# Shaping a nanobody against T cell receptor gamma variable 5

The target is human T cell receptor gamma variable 5.

Target sequence: KSSNLEGGTKSVTRPTRSSAEITCDLTVINAFYIHWYLHQEGKAPQRLLYYDVSNSKDVLESGLSPGKYYTHTPRRWSWILILRNLIENDSGVYYCATWDR

Starting nanobody, numbered sequentially along the chain: EVQLLESGGGEVQPGGSLRLSCAASGFTISSARVSWYRQAPGKQREWVSIIFPDGPTFYAESVKGRFTISRDNAKNTLYLQMSSLRAEDTAVYYCARDVGPGGGDGGPEGFHYWGQGTLVTVKP

Structure prediction before any mutation:
């Protein structure tokens, strides 16, 4: 059984080879998974990864580079996506959502 | 038993340097996400820096370029090298390990194991 809650969105436009932080605007208590999506103009939104809260582990979609995406939890119920080594193809709208899977 | 023991705090002049240490036991620091946090008087605890198991580091904007997180896996110890210290860096500094729900000490930040803290005072 799945439950879905959607968080806020954030545009990323940064110089290449720098890093970006994207804050999950969800005020959700007891989330078990935080899903990170990227929506680029002219493309369907795609999931990049999800963070398994119980195991403190990022699970990347296949084909994505290891060492690129990290979920950071600076405090309880707060989630930040760290994007490393930015390139032009990283530009777009990022958003988070929580659901059972 | 997971335990974290901070040390190395003290009083410094502005522009000075300190190195904080966090001796870990009950887990291998190279296999965990480990962080530094700080809490200034009257403020909420805030994140400072993190090192991930595969090595990348990340810093709060307020400390970028001045603080360096590192670890010595043989000593199972986490470090925070602080330089160019400012009065606003005065705080109790804590090391922390991320855990899932129900882990840790069960407090408001129940996703972390915490040490007892070490006080850093930067004179005005």
């Amino acid at each position: 059984k799945s439950s879905n809650l959607e968080g806020g969105t954030k545009s990323v436009t940064r110089p290449t080879r720098s890093s970006a932080e994207i804050t999950c605007d969800l005020t959700v208590i007891n989330a078990f998974y935080i899903h990170w999506y990227l929506h680029q103009e002219g493309k369907a939104p795609q999931r990049l990864l999800y963070y398994d809260v119980s195991n403190s582990k990022d699970v990347l979609e296949s084909g994505l580079s290891p060492g690129k995406y990290y979920t950071h939890t600076p405090r309880r119920w707060s989630w930040i996506l760290i994007l490393r080594n930015l390139i032009e193809n990283d530009s777009g709208v990022y958003y988070c959502a929580t659901w059972d899977r | 038993e997971v335990q974290l023991l901070e040390s190395g705090g003290g009083e410094v002049q502005p522009g000075g340097s300190l190195r904080l240490s966090c001796a870990a036991s009950g887990f291998t620091i190279s296999s965990a996400r480990v962080s530094w946090y700080r809490q200034a008087p009257g403020k909420q605890r805030e994140w400072v820096s993190i090192i991930f198991p595969d090595g990348p580091t990340f810093y709060a904007e307020s400390v970028k370029g001045r603080f360096t997180i590192s670890r010595d896996n043989a000593k199972n110890t986490l470090y925070l090298q602080m330089s160019s210290l400012r009065a606003e860096d005065t705080a109790v500094y804590y090391c922390a390990r991320d855990v899932g729900p129900g882990g840790g000490d069960g407090g408001p930040e129940g996703f972390h194991y915490w040490g007892q803290g070490t006080l850093v005072t930067v004179k005005p």

All the structures and binding effects described here are predicted by computation, and none has been measured.

## The CDR3 and CDR2 loops

The first trial changes proline 108 to tryptophan and phenylalanine 111 to valine, both in the binder's CDR3 loop. Predicted binding is probably weaker than that of the starting design, which remains the running best. Pro108 only grazes the target's Arg76, whereas Trp108 lies against its Val53, Thr73, Arg76 and Trp79. But Phe111 rests on the target's Val53 and Trp77, and the smaller Val111 finds no lasting partner. That loss may outweigh the gain, though the two effects cannot be separated.

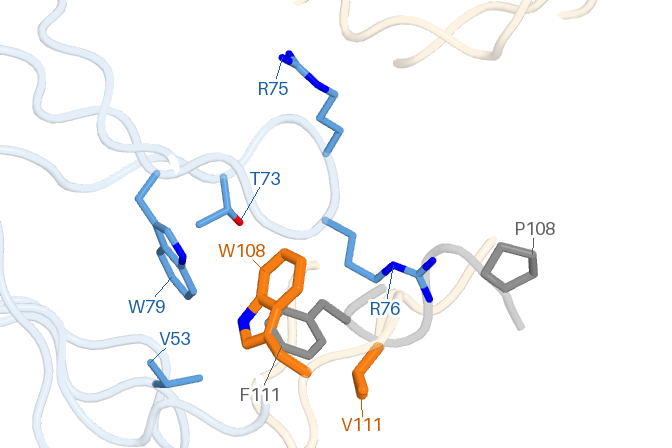
Proline 108 to tryptophan and phenylalanine 111 to valine, with old side chains in gray, new ones in orange, and the target's Val53, Thr73, Arg76 and Trp79 in blue. Each close-up shows one of several predicted models, with close polar atoms joined by dashes; the discussion ignores those that don't recur across predictions.

The next trial changes proline 101 to valine, also in CDR3. Predicted recognition of the target is better, and this becomes the running best. Pro101 touches the target's Val53 and Ser54, while Val101 keeps only Ser54. However, the backbone of the binder's Val99 gains a hydrogen bond to the target's Ser56. Proline's ring restricts the backbone, so removing it may let the loop settle more comfortably.

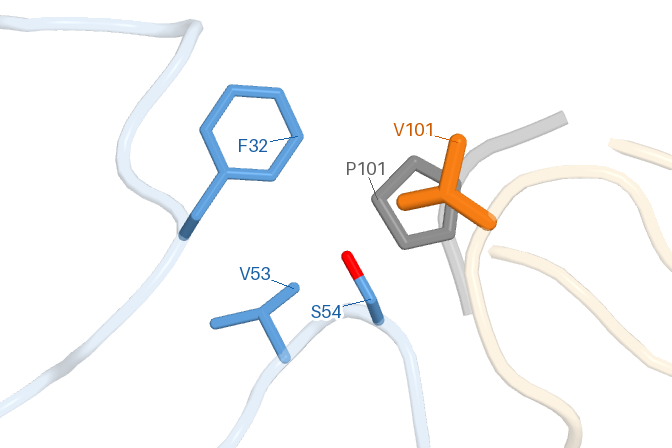
Proline 101 to valine, beside the target's Phe32, Val53 and Ser54.

Proline 56 to valine, in CDR2, comes together with valine 101 to glycine. The model suggests that the pair raises affinity, and both changes are carried forward. Like the proline, Val56 sits against the target's Tyr70 and Arg84. Gly101 trades contact with the target's Ser54 for a hydrogen bond between its own backbone and that of the target's Trp77. The binder shifts, its Trp47 gaining a hydrogen bond to the target's His72 as its Val99 loses the one to Ser56. Glycine's flexibility may permit this arrangement, but neither change can take sole credit.

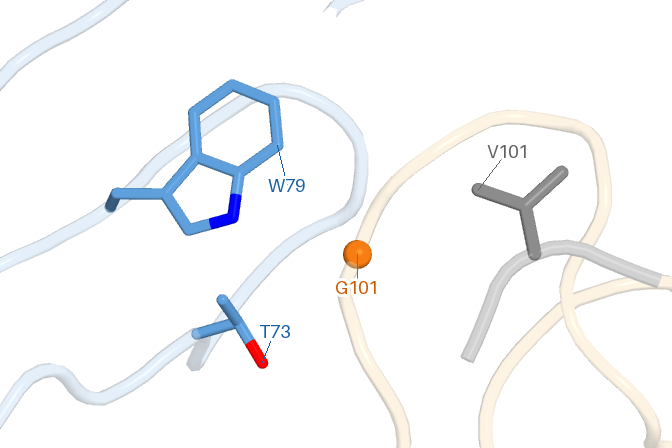
Valine 101 to glycine, with the target's Thr73 and Trp79.

At the same two positions, a trial changes valine 56 to leucine and glycine 101 to phenylalanine. The modelled interface becomes weaker, so neither is kept. Leu56 still meets the target's Tyr70 and Arg84. Phe101 gives up the backbone bond to Trp77 and leans on the target's Thr73, Arg75 and Arg76. The binder moves, and its Gly100 loses a hydrogen bond to the target's Ser56. The ring may displace the loop, although leucine could also contribute.

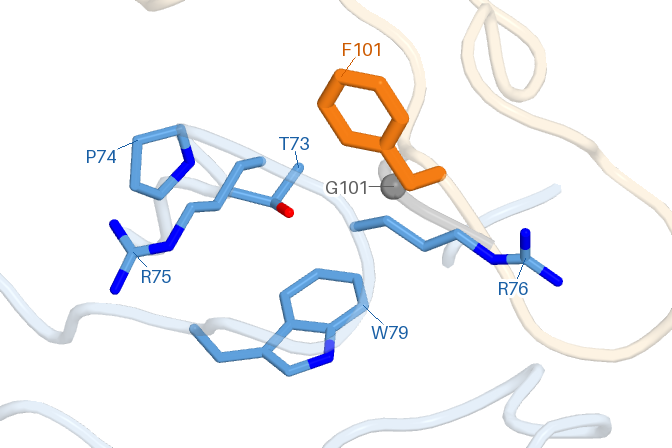
Glycine 101 to phenylalanine, near the target's Thr73, Pro74, Arg75 and Arg76.

## CDR2 and the target's Tyr70

Changing valine 56 to tryptophan is expected to leave binding about as it is, and the running best keeps valine. Trp56 retains the target's Tyr70 and Arg84 and also reaches its Ile82. Elsewhere, several contacts disappear, including the bond from the binder's Gly101 to the target's Trp77. There seems to be room for a large ring, with the extra packing perhaps offset by those losses.

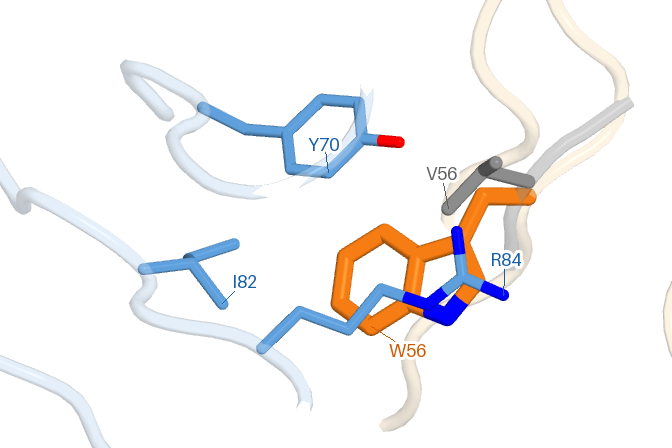
Valine 56 to tryptophan, with the target's Tyr70, Ile82 and Arg84.

Following a change of valine 56 to methionine, the prediction is that the target is probably bound less well, so valine stays. Met56 touches the same target residues, Tyr70 and Arg84, so the local contacts do not explain the result. Farther away, the binder's framework residue Trp47 loses its hold on the target's His72 and Pro74, which may matter more.

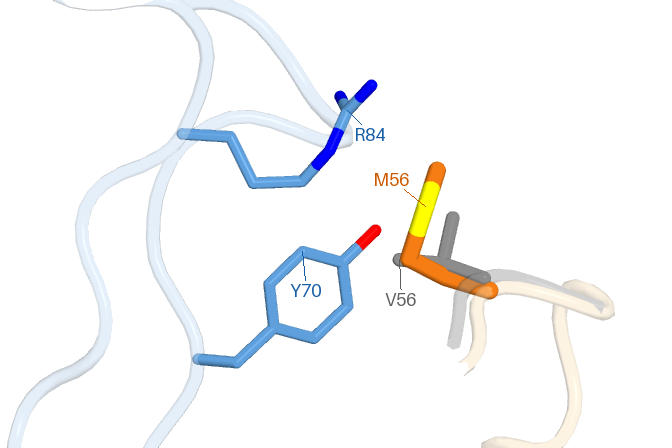
Valine 56 to methionine, beside the target's Tyr70 and Arg84.

The next variant changes phenylalanine 52 to tyrosine in CDR2, and its predicted binding is on par with that of the running best, which stands. Both rings lie against the target's Tyr70, and tyrosine, with its added hydroxyl, also forms a hydrogen bond to the backbone of the target's Thr71. As the binder repositions, it gains bonds to the target's Ser54, Thr73 and Arg75 but loses others to Ser56, His72 and Trp77. The exchange appears roughly even.

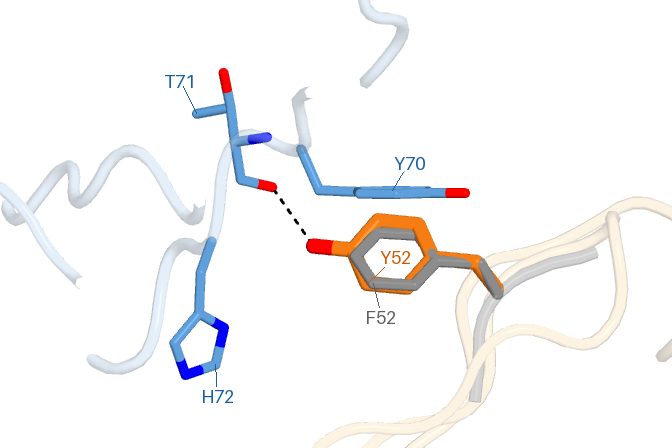
Phenylalanine 52 to tyrosine, with the target's Tyr70, Thr71 and His72.

With valine 56 changed to aspartate, predicted recognition is far poorer, and the change is dropped. Val56 nestles against the target's Tyr70 and Arg84, but the aspartate variant cannot be placed reliably on the target, leaving no new contacts to inspect. A negative charge might seem a natural partner for arginine. Plausibly, though, this spot needs nonpolar surface, and stripping water from a short, charged side chain costs too much.

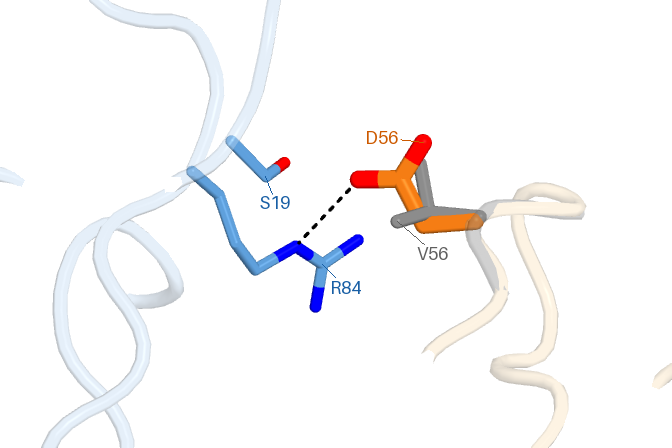
Valine 56 to aspartate, shown with the target's Ser19 and Arg84.

## The glycine-rich stretch of CDR3

Glycine 101 to phenylalanine now comes on its own. The model suggests lower affinity than that of the running best, so glycine stays. The backbone bond to the target's Trp77 gives way to ring contacts with its Phe32 and Val53. The binder shifts, and its Gly100 again loses the bond to the target's Ser56. Phenylalanine finds different partners in its two trials yet disturbs the same backbone bonds, suggesting that bulk here is hard to accommodate.

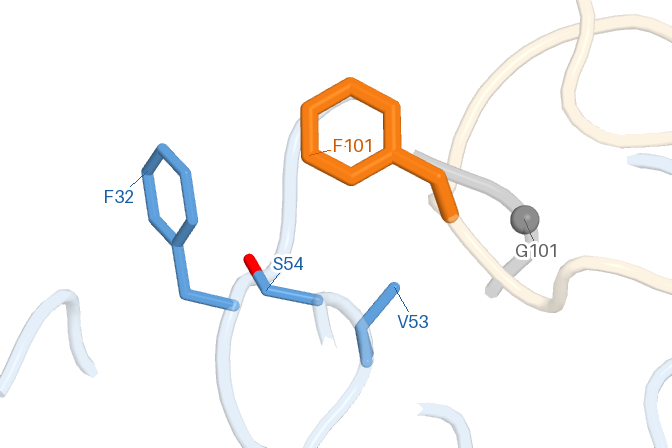
Glycine 101 to phenylalanine, near the target's Phe32, Val53 and Ser54.

When valine 99 changes to alanine, the computed interface becomes weaker, and valine is retained. Val99 only brushes the target's Tyr51, Ser56 and Thr73, and Ala99 has similarly faint contact with its Val53 and Ser56. Yet the binder's Gly100 and Gly101 lose their bonds to the target's Ser56 and Trp77 as the loop finds other partners. Valine's branched side chain may help shape the loop while doing little directly at the interface.

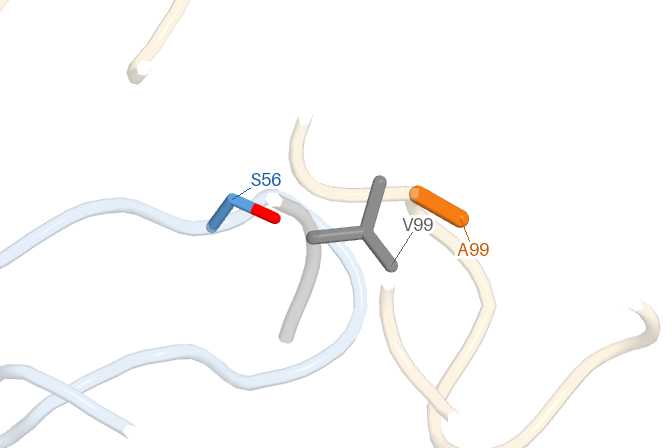
Valine 99 to alanine, beside the target's Ser56.

Changing glycine 110 to tryptophan is expected to weaken binding, and it is not adopted. Gly110 hardly reaches the target's Arg76, while Trp110 lies against both that residue and the neighboring Arg75. Aromatic rings often pair well with arginine, but here the binder moves, its Phe111 loses contact with Arg76, and its Gly101 lets go of the target's Trp77. The new packing seems to come at the expense of the existing fit.

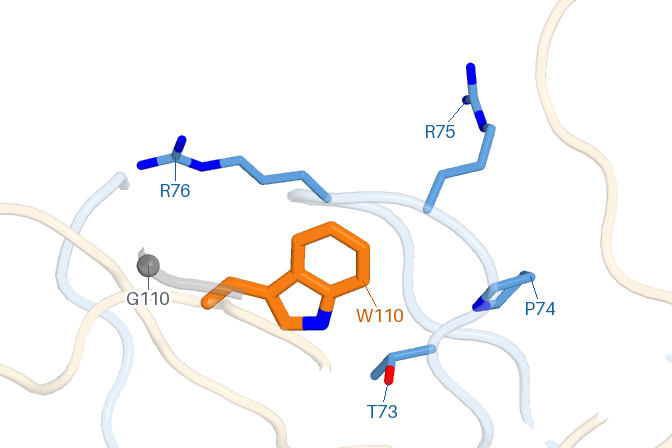
Glycine 110 to tryptophan, with the target's Thr73, Pro74, Arg75 and Arg76.

## The CDR1 loop

After a change of arginine 33 to leucine, the target is predicted to be bound far worse than by the running best, so arginine stays. Arg33 rests against the target's Tyr51 and forms hydrogen bonds to it and to the backbone of the target's Ser56 and Thr71. No dependable binding arrangement emerges for the leucine variant. Leucine's shorter side chain cannot donate hydrogen bonds, so it likely removes a polar anchor.

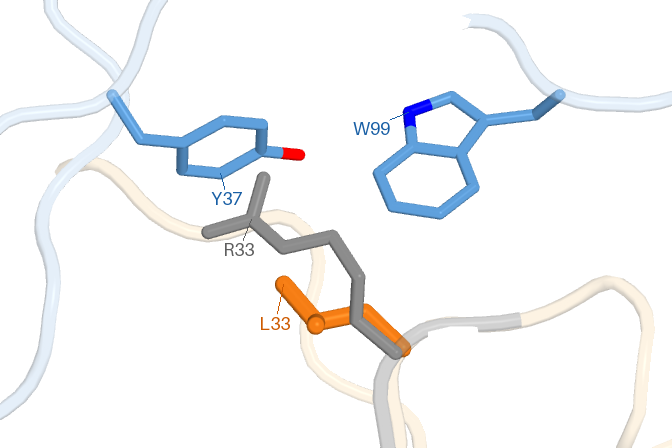
Arginine 33 to leucine, shown with the target's Tyr37 and Trp99.

## The two flanks of CDR3

This trial changes glycine 110 to tyrosine and histidine 112 to tyrosine. Predicted binding is probably weaker than that of the running best, and neither is kept. Tyr110 loses even glycine's faint contact with the target's Arg76. His112 forms a hydrogen bond to the backbone of the target's Thr73, whereas Tyr112 merely skims its Val53 and Ser56. The shifted binder also brings its Glu61 near the target's Glu21, another negative charge. Either change could be responsible.

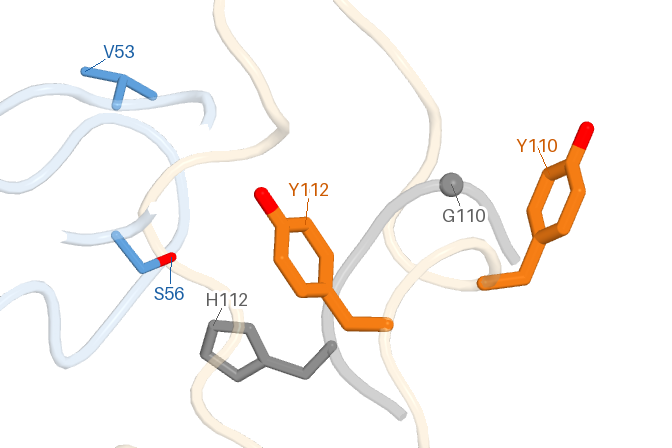
Glycine 110 to tyrosine and histidine 112 to tyrosine, with the target's Val53 and Ser56.

In the variant changing aspartate 98 to serine, modelled recognition is probably poorer, and aspartate remains. Asp98 makes only glancing contact with the target's His72 and Thr73, as Ser98 does with its Ser56. Even so, the binder resettles and loses hydrogen bonds to the target's Ser56, His72 and Trp77. Like its neighbor Val99, Asp98 may act indirectly by supporting the loop's shape.

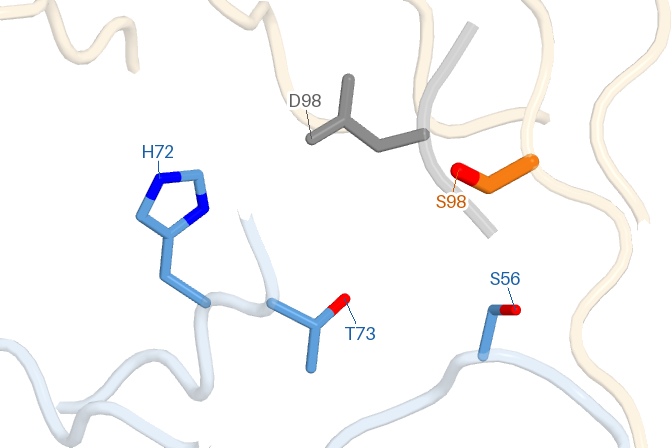
Aspartate 98 to serine, near the target's Ser56, His72 and Thr73.

Changing glycine 101 to proline restores the starting residue. The model suggests that this lowers affinity, so glycine is kept. Pro101 returns to the target's Val53 and Ser54, while the backbone bonds from binder positions 100 and 101 to the target's Ser56 and Trp77 disappear. Proline is rigid and has no backbone amide hydrogen to donate. Together with the valine and phenylalanine trials, this points to a preference for a small residue with a free backbone.

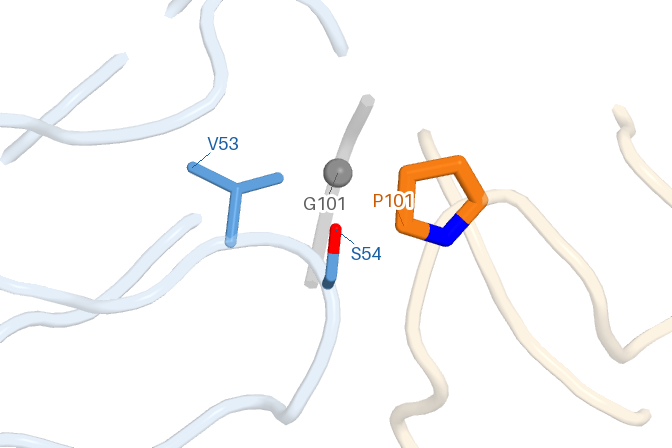
Glycine 101 to proline, beside the target's Val53 and Ser54.

With phenylalanine 111 changed to glutamate, the predicted interface becomes stronger, making this the running best. Phe111 lies against the target's Arg75 and Arg76, and Glu111 keeps only Arg76. Elsewhere, the binder's Phe58 gains contact with the target's Ser19, while its Trp47 leaves the target's Pro74. A negative side chain plausibly suits this positively charged target loop, although no salt bridge from Glu111 appears in the model.

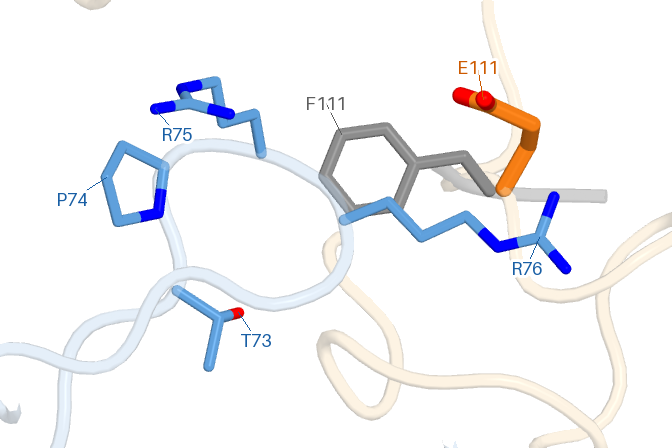
Phenylalanine 111 to glutamate, with the target's Thr73, Pro74, Arg75 and Arg76.

## The whole interface

The overall best design carries proline 56 to valine, proline 101 to glycine and phenylalanine 111 to glutamate. It is predicted to bind far better than the starting nanobody, with moderate confidence in the modelled interface.

Final sequence: EVQLLESGGGEVQPGGSLRLSCAASGFTISSARVSWYRQAPGKQREWVSIIFPDGVTFYAESVKGRFTISRDNAKNTLYLQMSSLRAEDTAVYYCARDVGGGGGDGGPEGEHYWGQGTLVTVKP

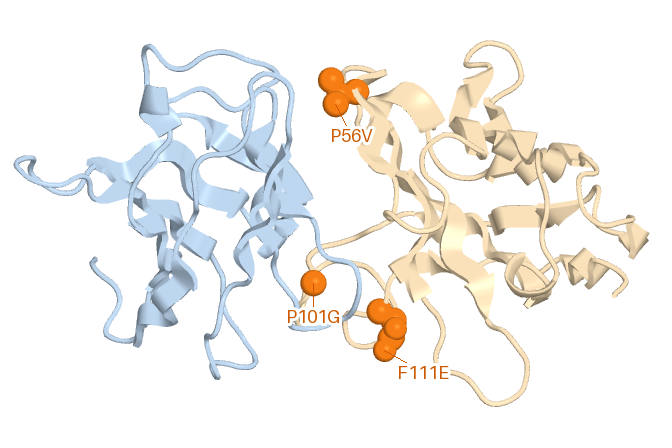
The final complex, with the target in pale blue, the binder in pale orange and the side chains that differ from the start as orange spheres.

The predictions favor a binder that keeps arginine at position 33, where it forms hydrogen bonds to the target's Tyr51 and Thr71 and a salt bridge with its Asp58. In CDR2, they favor aromatic or nonpolar surface against the target's Tyr70 and Arg84: phenylalanine or tyrosine at 52, and valine or tryptophan at 56. Methionine at 56 is probably less suitable, and aspartate is strongly disfavored. The binder's Tyr37, Trp47, Asp54 and Phe58 also carry the interface, meeting the target's Pro74, His72, Tyr70 and Ile82 respectively, though no trial tests alternatives.

In CDR3, the predictions favor a backbone free to make hydrogen bonds, with Gly100 reaching the target's Tyr51, Ser56 and Trp79, and Gly101 its Trp77. They also favor glutamate at 111 beside the target's Arg76, and keeping the binder's Val99, Gly110 and probably Asp98. Its His112 supplies a hydrogen bond to the target's Thr73 but is never tested alone. The changes to avoid, on these predictions, are removing the arginine at 33, placing aspartate at 56, stiffening position 101, and adding bulky rings at 101 or 110, even where they make new contacts.